# Two helices against a bacterial acetyltransferase

The target is the [ribosomal protein bS18]-alanine N-acetyltransferase from Ichthyocystis, possibly one domain of it. Enzymes of this family acetylate the N-terminal alanine of a ribosomal protein. The binder is a 63-residue minibinder that meets the target through two helices.

Target: MLRFIRREDLPRLVEIDQVCHPHPCTLTQFEDLLRSGVWGVLIDLDGEILGYTLASVNVDYMDVLNIAVSPTARRSGLGILLLLALLTQAKACGCYKVMLEVRISNTNAFSLYRWAGFELVGRRYRYYYNITPSGPRNYEDALVMKCLLGEDLDL

Starting binder: MSRRERIKREIKEGWRKYMKERREVKEEYEKKNPEENYEEYKRKYEELFLDFMNFVARVLREG

The predicted pose of the binder on its target:
């Protein structure tokens, strides 16, 4: 069941981030985001959080901050559900666009965003980097994508 | 019609119903004193959003 994120959910979001992202958010960073008034929803199945998303709504546009799906729940349509929740909220708030960044190597996410109506509008050189305890550090570009919002969902 | 296109159509139909209901709540809210009713209307908007999204989740799962 999709529901809004509450402060008591944050320790479990930290756990999801640790397995989903190279640079996961800390508990303090999540707390600061909620205090700043960001919008967020999660998918709860019988007490297990399967994924979440966070976004900043800036008067007339939305910036997607995070989308994460638990590895155990991937390829079950939950990424699509979270993305549709973002687009639904943005349109309901009167936003004219949604913006996001995605790692250039994340071709599955890129394809999902294209399906939902996002288009490539830019590239940020060495925006992400990878830290490993024992491996060489490297950097990865971000693709910047935009979805213009009309009156209907354009799927 | 493909399964994917049927799913998109069902979601779009649900979206239009959701937006209509949301506009009705907005119109009601605008006729009242916003400062006195903000939390009530925020709750109503959130319920409509979650109802629509749980419908979307069902369509995606069941086709």
């Amino acid at each position: 069941m999709l529901r809004f994120i509450r402060r008591e959910d944050l320790p479990r979001l930290v756990e999801i981030d640790q397995v989903c992202h190279p640079h996961p958010c800390t508990l303090t960073q999540f707390e600061d985001l909620l205090r700043s008034g960001v919008w967020g929803v999660l998918i709860d199945l019988d007490g297990e959080i399967l994924g979440y998303t966070l976004a900043s709504v800036n008067v007339d546009y939305m910036d997607v901050l995070n989308i994460a799906v638990s590895p155990t729940a991937r390829r079950s349509g939950l990424g699509i559900l979270l993305l549709l929740a973002l687009l639904t909220q943005a349109k309901a708030c009167g936003c004219y666009k949604v913006m996001l960044e995605v790692r250039i190597s994340n071709t599955n996410a890129f394809s999902l965003y294209r399906w939902a109506g996002f288009e490539l509008v830019g590239r940020r050189y060495r925006y992400y980097y990878n830290i490993t305890p024992s491996g060489p550090r490297n950097y990865e570009d971000a693709l910047v994508m935009k979805c213009l919002l009309g009156e209907d969902l354009d799927l | 019609m493909s399964r994917r296109e049927r799913i998109k159509r069902e979601i779009k139909e649900g979206w239009r119903k959701y937006m209509k209901e949301r506009r009705e709540v907005k119109e009601e809210y605008e006729k009242k004193n916003p400062e006195e009713n903000y939390e009530e209307y925020k709750r109503k908007y959130e319920e409509l959003f979650l109802d629509f999204m749980n419908f979307v989740a069902r369509v995606l799962r069941e086709g």

The site combines a greasy patch with some polar edges. The target's N-terminal strand offers Leu2, Arg3 and Phe4, with Trp39 beside them in the contact map. Its helices supply Leu81, Leu84, Ala85, Thr88, Lys91 and Ala92, plus Trp115. A loop adds Asp152, Leu153 and Leu155.

In the starting design, helix 1 of the binder covers Trp115, the loop and the Thr88 to Ala92 stretch. Helix 2 covers the strand and the leucines, with binder Phe49 touching five target residues.

The structures and the binding outcomes below all come from computation; treat them as reasonable guesses, not measurements. Each mutant is compared with the working design, meaning the best one so far.

## 1. Tyr18Phe

Binder residue 18 sits on helix 1. In which direction, if any, does Tyr18Phe move binding to the target?

Upward: binding is predicted to improve, and Phe18 joins the working design. Tyr18 touches target Thr88, and Phe18 still does. The tyrosine hydroxyl has no hydrogen bond to the target in the model, so removing it probably spares a polar group an unrewarding place at the interface. Nearby, binder Trp15 also picks up contacts with target Glu151 and Asp152.

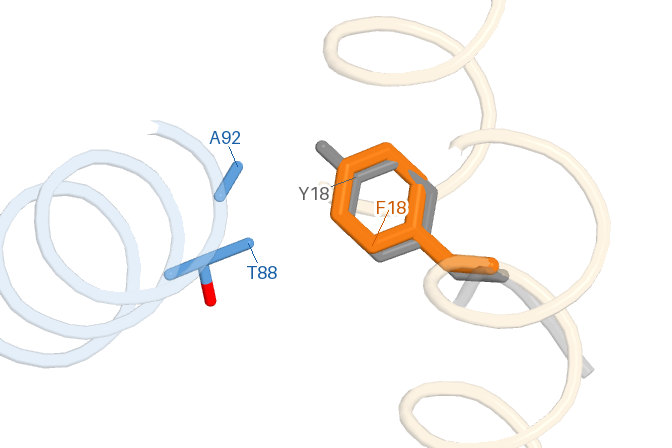
Tyr18Phe beside target Thr88 and Ala92, with the old side chain in gray, the new one in orange and the target's residues in blue. Throughout, dashed lines are the polar contacts of just the one model drawn; a bond that most other predictions lack is treated as absent in the text.

## 2. Leu50Met

Binder residue 50 is on helix 2, facing the target's first strand. Does swapping its leucine for methionine tend to improve or spoil binding?

It seems to do neither: predicted binding is about the same, and Leu50 stays. Both side chains touch target Leu2, Arg3 and Phe4. Methionine is also nonpolar and similar in bulk, which probably explains why the strand accepts either.

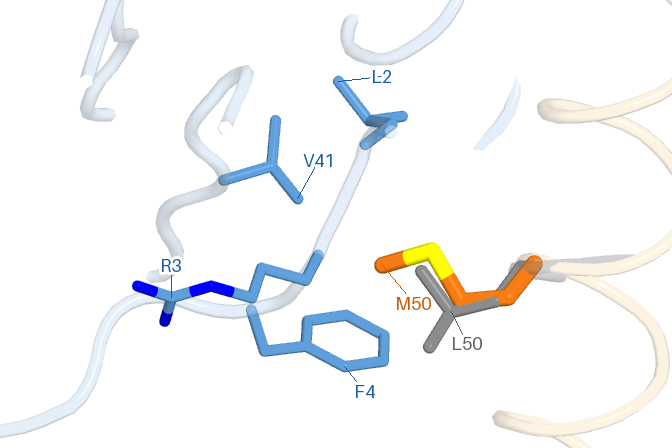
Leu50Met against target Leu2, Arg3, Phe4 and Val41.

## 3. Arg4Glu/Trp15Thr

Two helix 1 residues change together here, one near target Trp115 and one near the Thr88 and Leu153 region. What would you expect from Arg4Glu/Trp15Thr?

Expect stronger binding, by the model's estimate; both mutations are carried forward. Arg4 lies against target Trp115, whereas Glu4 forms a hydrogen bond with it. Trp15 touches Thr88, Lys91, Glu151, Asp152 and Leu153 on the target, and Thr15 keeps only Lys91 and Leu153. The new hydrogen bond may help offset that lost contact, but the pair was tried together, so neither mutation can claim the gain.

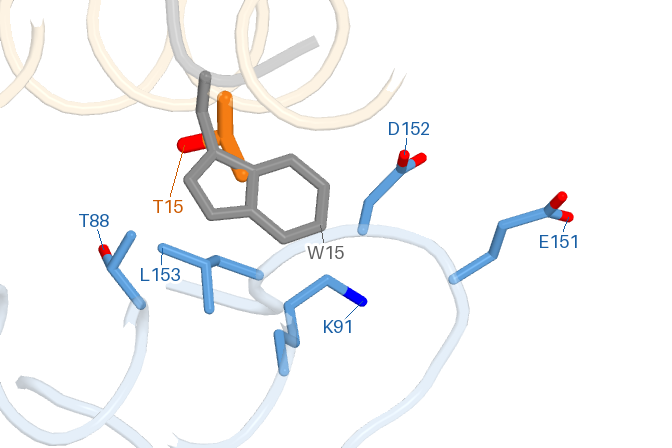
Trp15Thr near target Thr88, Lys91, Glu151, Asp152 and Leu153.

## 4. Lys8Asn

Lys8, on helix 1, reaches both target Trp115 and target Leu155. Is Lys8Asn favourable or unfavourable for binding?

Unfavourable, and by a large margin in the prediction, so Lys8 stays. Asn8 holds on to Leu155 and even gains a hydrogen bond to that residue's backbone, but it loses Trp115. Asparagine is shorter and uncharged, so the likely cost is the reach and positive charge of lysine. A new salt bridge between binder Lys12 and target Asp154 does not rescue the mutant.

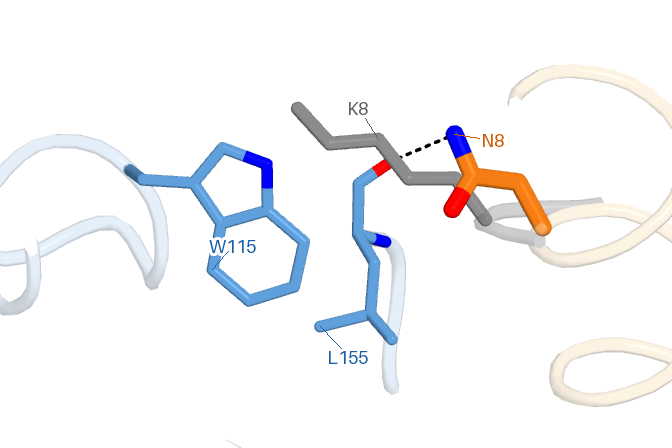
Lys8Asn beside target Trp115 and Leu155.

## 5. Arg22Phe

Binder residue 22 is further along helix 1, next to target Ala92. Which way does binding go with Arg22Phe?

Upward, according to the prediction, and Phe22 enters the working design. Arg22 touches Ala92 and hydrogen-bonds to its backbone. Phe22 gives up that bond but still covers the alanine, with a nonpolar surface that probably suits this small nonpolar neighbour better. Elsewhere, binder Ile11 gains target Leu84, Met53 gains Leu81, and Lys12 gains a hydrogen bond to the backbone of Leu155.

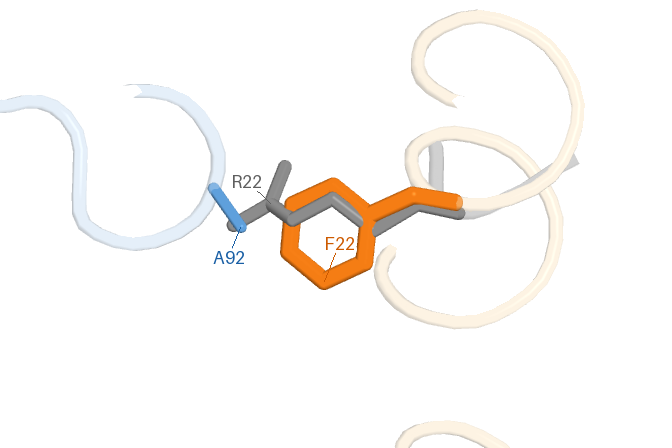
Arg22Phe at target Ala92.

## 6. Ile11Phe/Phe52Thr

This mutant changes both helices: Ile11 sits against target Leu84 and Leu155, and Phe52 against target Thr88. Does the pair tend to improve binding or spoil it?

It tends to spoil it: binding is predicted to be plainly weaker, and the working design keeps Ile11 and Phe52. Phe11 retains both leucines and adds Leu153, while Thr52 has no lasting contact with the target. Losing the large nonpolar side chain at 52 is a plausible cost, though the two mutations cannot be separated. The hydrogen bond from binder Glu4 to target Trp115 disappears as well.

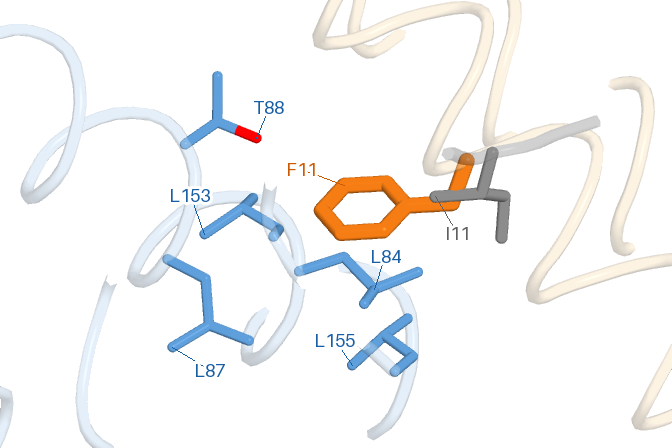
Ile11Phe among target Leu84, Leu87, Thr88, Leu153 and Leu155.

## 7. Glu46Pro

Glu46 is on helix 2 and touches target Phe4. What would you expect if it became proline?

Expect much weaker binding, if the model is right; Glu46 remains. Pro46 still touches Phe4, so the direct contact does not explain the drop. Proline fits poorly inside a helix, and a disturbed helix 2 is a reasonable suspicion. Contacts do fade elsewhere, including binder Met53 with target Leu81 and Thr15 with Lys91.

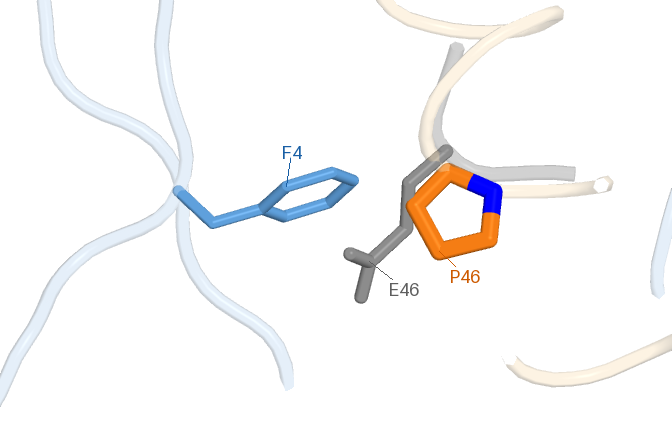
Glu46Pro beside target Phe4.

## 8. Phe22Met

Position 22 comes up again, now starting from phenylalanine. Is Phe22Met favourable or unfavourable?

Unfavourable: predicted binding is worse, and Phe22 stays. Phe22 covers target Ala92, whereas Met22 makes no lasting contact with the target. Methionine is nonpolar too, so greasiness alone seems not to be enough; the broad aromatic ring probably covers this spot better. Binder Phe18 moves onto Ala92, but Ile11 loses Leu84 and Met53 loses Leu81.

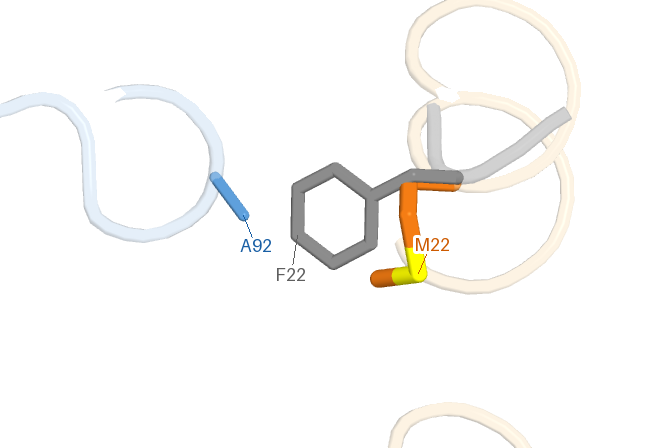
Phe22Met at target Ala92.

## 9. Lys12Asp

Lys12 lies on helix 1, where it touches target Leu155 and hydrogen-bonds to its backbone. In what direction does Lys12Asp shift binding?

Downward: the model predicts a plain loss, and Lys12 is kept. Asp12 loses both interactions with Leu155 and only grazes target Leu153. Aspartate is shorter and negatively charged, a likely poor match for a loop that already carries acidic Asp152 and Asp154.

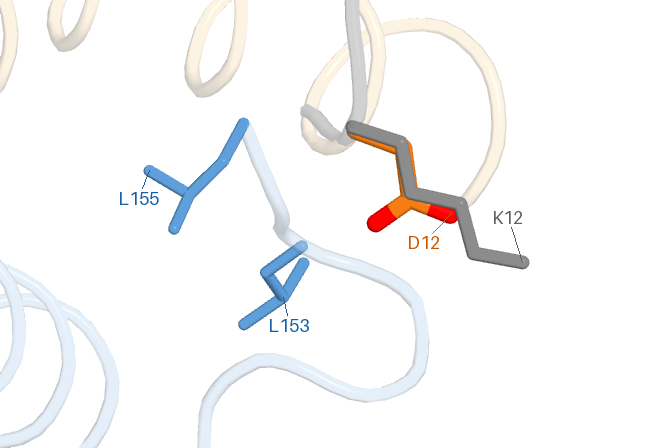
Lys12Asp near target Leu153 and Leu155.

## 10. Ile7Val

Ile7 sits near the start of helix 1, against target Trp115. Does trimming it to valine improve or spoil binding?

Seemingly neither. Predicted binding is about the same, and Ile7 stays in the working design. Val7 no longer makes a steady contact with Trp115, yet the estimate hardly moves. Perhaps this contact contributes little, since the change removes only a small piece of nonpolar side chain.

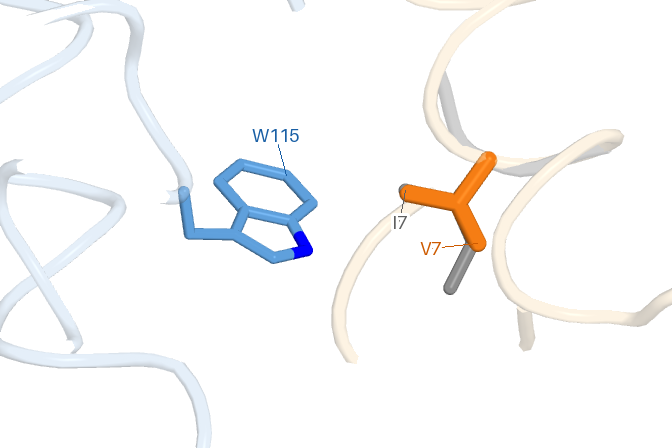
Ile7Val beside target Trp115.

## 11. Phe49Asp

Phe49, on helix 2, touches target Phe4, Trp39, Ala85, Thr88 and Gln89. What would you expect from putting an aspartate there?

Expect far weaker binding, the prediction says, so Phe49 is retained. The model finds no placement for this mutant that can be trusted, which leaves no new contacts to read. The likely reason is plain: a small, charged side chain replaces a large aromatic one in a mostly nonpolar pocket.

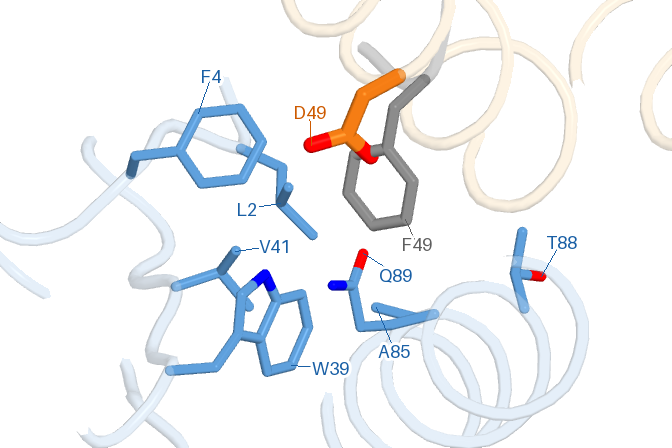
Phe49Asp, laid onto the earlier design's pose, with target Leu2, Phe4, Trp39, Val41, Ala85, Thr88 and Gln89.

## 12. Glu46Leu

Back to position 46, beside target Phe4, this time with a nonpolar side chain. Is Glu46Leu favourable or unfavourable?

Strongly unfavourable in the prediction; Glu46 stays. Leucine suits helices well, so proline's helix problem cannot be the explanation here. What Leu46 and Pro46 share is the loss of glutamate's negative charge, which may matter at this position. The model does not settle on a reliable pose, so the contacts cannot test that idea.

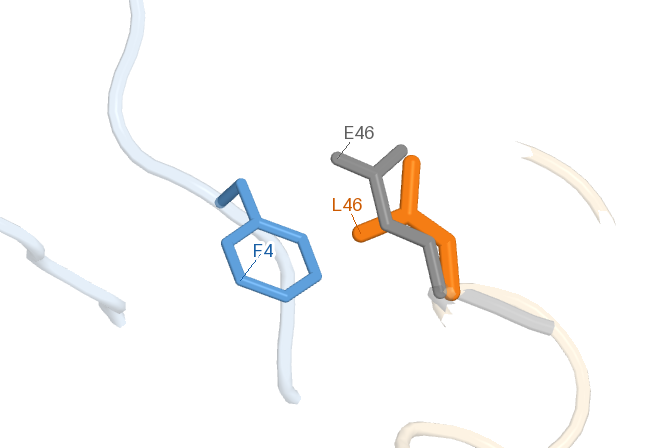
Glu46Leu beside target Phe4.

## 13. Phe49His

Histidine keeps an aromatic ring at position 49 but makes it polar. Which way does Phe49His take binding?

Downward, and far down, by the model's reckoning; the working design keeps Phe49. Again no dependable pose emerges, so the contacts are silent. Since histidine is aromatic, a ring by itself appears insufficient. The position probably wants one that is large and nonpolar, to sit among target Phe4, Trp39 and Ala85.

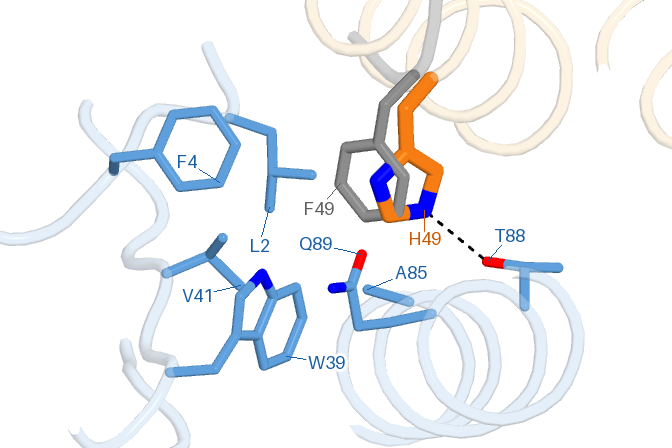
Phe49His among target Leu2, Phe4, Trp39, Val41, Ala85, Thr88 and Gln89.

## 14. Lys8Phe

Position 8 returns with a bulky aromatic in place of lysine, near target Trp115 and Leu155. Does Lys8Phe tend to improve or spoil binding?

It tends to spoil it, with a large predicted loss, and Lys8 stays. Phe8 touches Leu155 but not Trp115, the same contact that Asn8 lost. Both replacements also lack lysine's positive charge, a likely part of the problem. Around it, binder Glu4 loses its hydrogen bond to Trp115 and Lys12 lets go of Leu155, while new contacts from binder Asn54 to target Met1 and Leu2 do not make up for this.

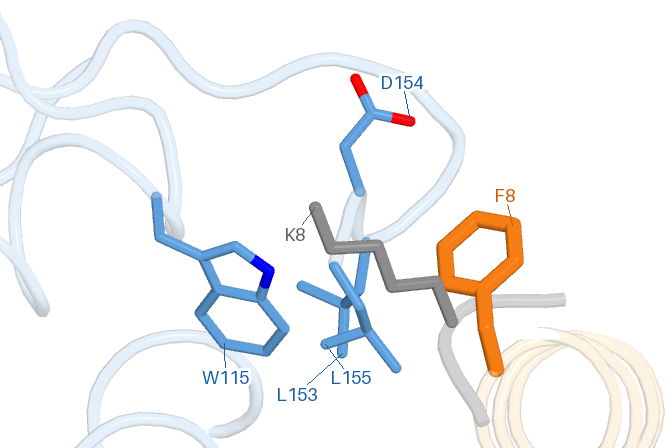
Lys8Phe near target Trp115, Leu153, Asp154 and Leu155.

## 15. Glu46Phe

Here position 46 receives an aromatic side chain, facing the aromatic Phe4 of the target. What would you expect?

Expect much weaker binding, as far as the model can tell; Glu46 is kept. Phe46 does touch Phe4, so ring against ring is not enough. Like the proline and leucine mutants, this one lacks the negative charge, which remains the simplest shared explanation. Binder Lys12 also loses its contacts with target Leu155.

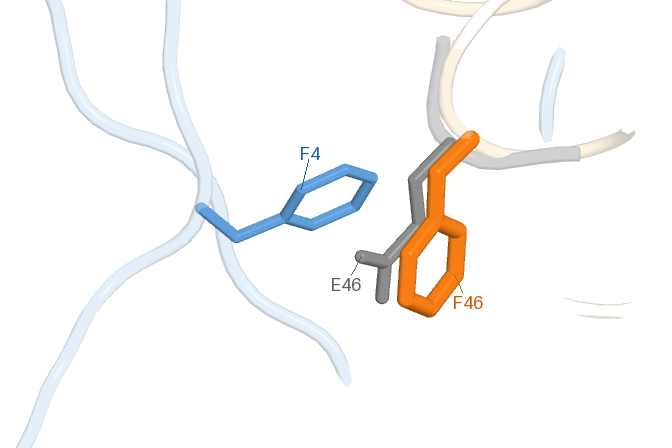
Glu46Phe beside target Phe4.

## 16. Arg16Gln/Phe52Tyr

Arg16, on helix 1, forms a salt bridge with target Asp152; Phe52, on helix 2, touches target Thr88. Is changing both favourable or unfavourable?

Unfavourable, with a large predicted loss, and neither mutation is kept. Gln16 cannot form the salt bridge because it has no charge, and it rests against target Leu153 instead. Tyr52 still touches Thr88. The missing salt bridge is the more visible change, but the added hydroxyl at 52 could also contribute, and this mutant cannot tell them apart.

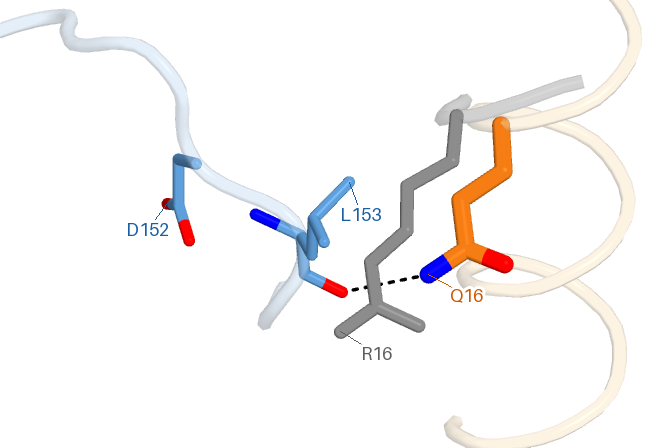
Arg16Gln near target Asp152 and Leu153.

## 17. Leu50Ile/Met53Ile

Both positions are on helix 2, in the nonpolar heart of the interface. In which direction does the double isoleucine mutant move binding?

Downward, by a wide margin in the prediction, so Leu50 and Met53 remain. Ile50 keeps its contacts with target Leu2 and Phe4. Ile53 keeps Leu2, Leu81 and Ala85 but loses Leu84, perhaps because isoleucine is shorter than methionine. That seems a small change for so large a drop, and the contacts do not fully explain it or say which mutation is to blame.

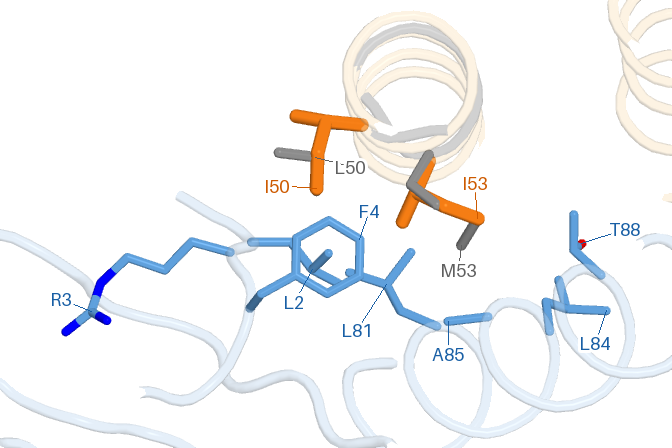
Leu50Ile/Met53Ile among target Leu2, Arg3, Phe4, Leu81, Leu84, Ala85 and Thr88.

## 18. Leu50Met, in the updated design

Leu50Met was tried before helix 1 took on its changes at positions 4, 15 and 22. Does it improve or spoil binding in the present working design?

It does neither, as far as the model can see: predicted binding is about the same, and Leu50 stays. Met50 keeps target Leu2 and Phe4 and adds Arg3. The likely reading is the same as before, that two flexible nonpolar side chains of similar size serve equally well here.

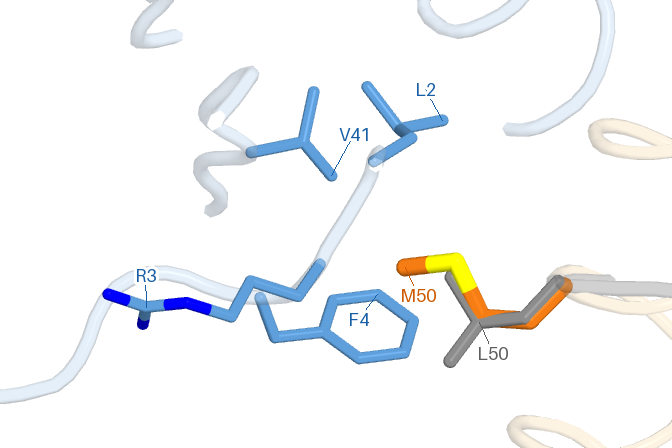
Leu50Met against target Leu2, Arg3, Phe4 and Val41, in the updated design.

## The design that comes out ahead

The best design carries Arg4Glu/Trp15Thr/Tyr18Phe/Arg22Phe, all on helix 1. It is predicted to bind far better than the starting design, and the model is confident about its interface.

Final binder: MSREERIKREIKEGTRKFMKEFREVKEEYEKKNPEENYEEYKRKYEELFLDFMNFVARVLREG

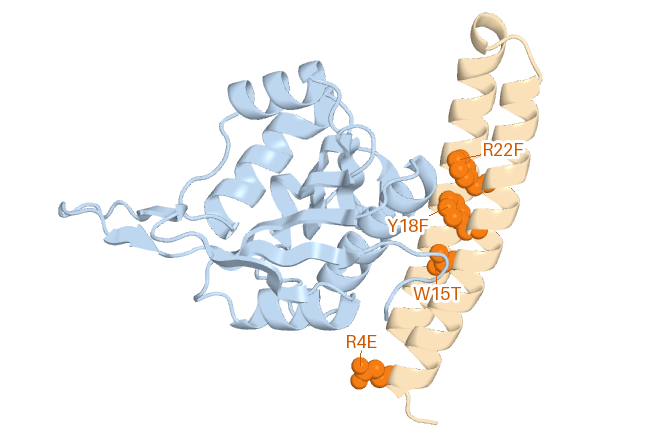
The whole final complex, with the target in pale blue, the binder in pale orange and the side chains that differ from the start as orange spheres.

## What this target wants from a binder

The predictions favor a nonpolar core on helix 2. Binder Phe49 is its anchor, filling the space among target Phe4, Trp39, Ala85, Thr88 and Gln89; avoid charged or polar replacements there. Position 50 takes leucine or methionine equally well. Changing 50 and 53 to isoleucine together is predicted to be costly, though which one matters is unknown.

Keep glutamate at 46. Proline, leucine and phenylalanine all fare far worse, even when contact with target Phe4 survives. The negative charge may be the reason, but the contacts do not prove it.

On helix 1, the predictions favor lysine at 8, touching both target Trp115 and Leu155, and lysine rather than aspartate at 12, beside the acidic loop. Phenylalanine is preferred over tyrosine at 18, near Thr88, and over arginine or methionine at 22, over Ala92. Position 7 tolerates valine.

Other lessons are looser because mutations came in pairs. Glu4 with Thr15 is a predicted improvement, but its source is unclear. Arg16, with its salt bridge to target Asp152, and Phe52, against Thr88, both look worth keeping, as does Ile11, yet none of the three was tested alone.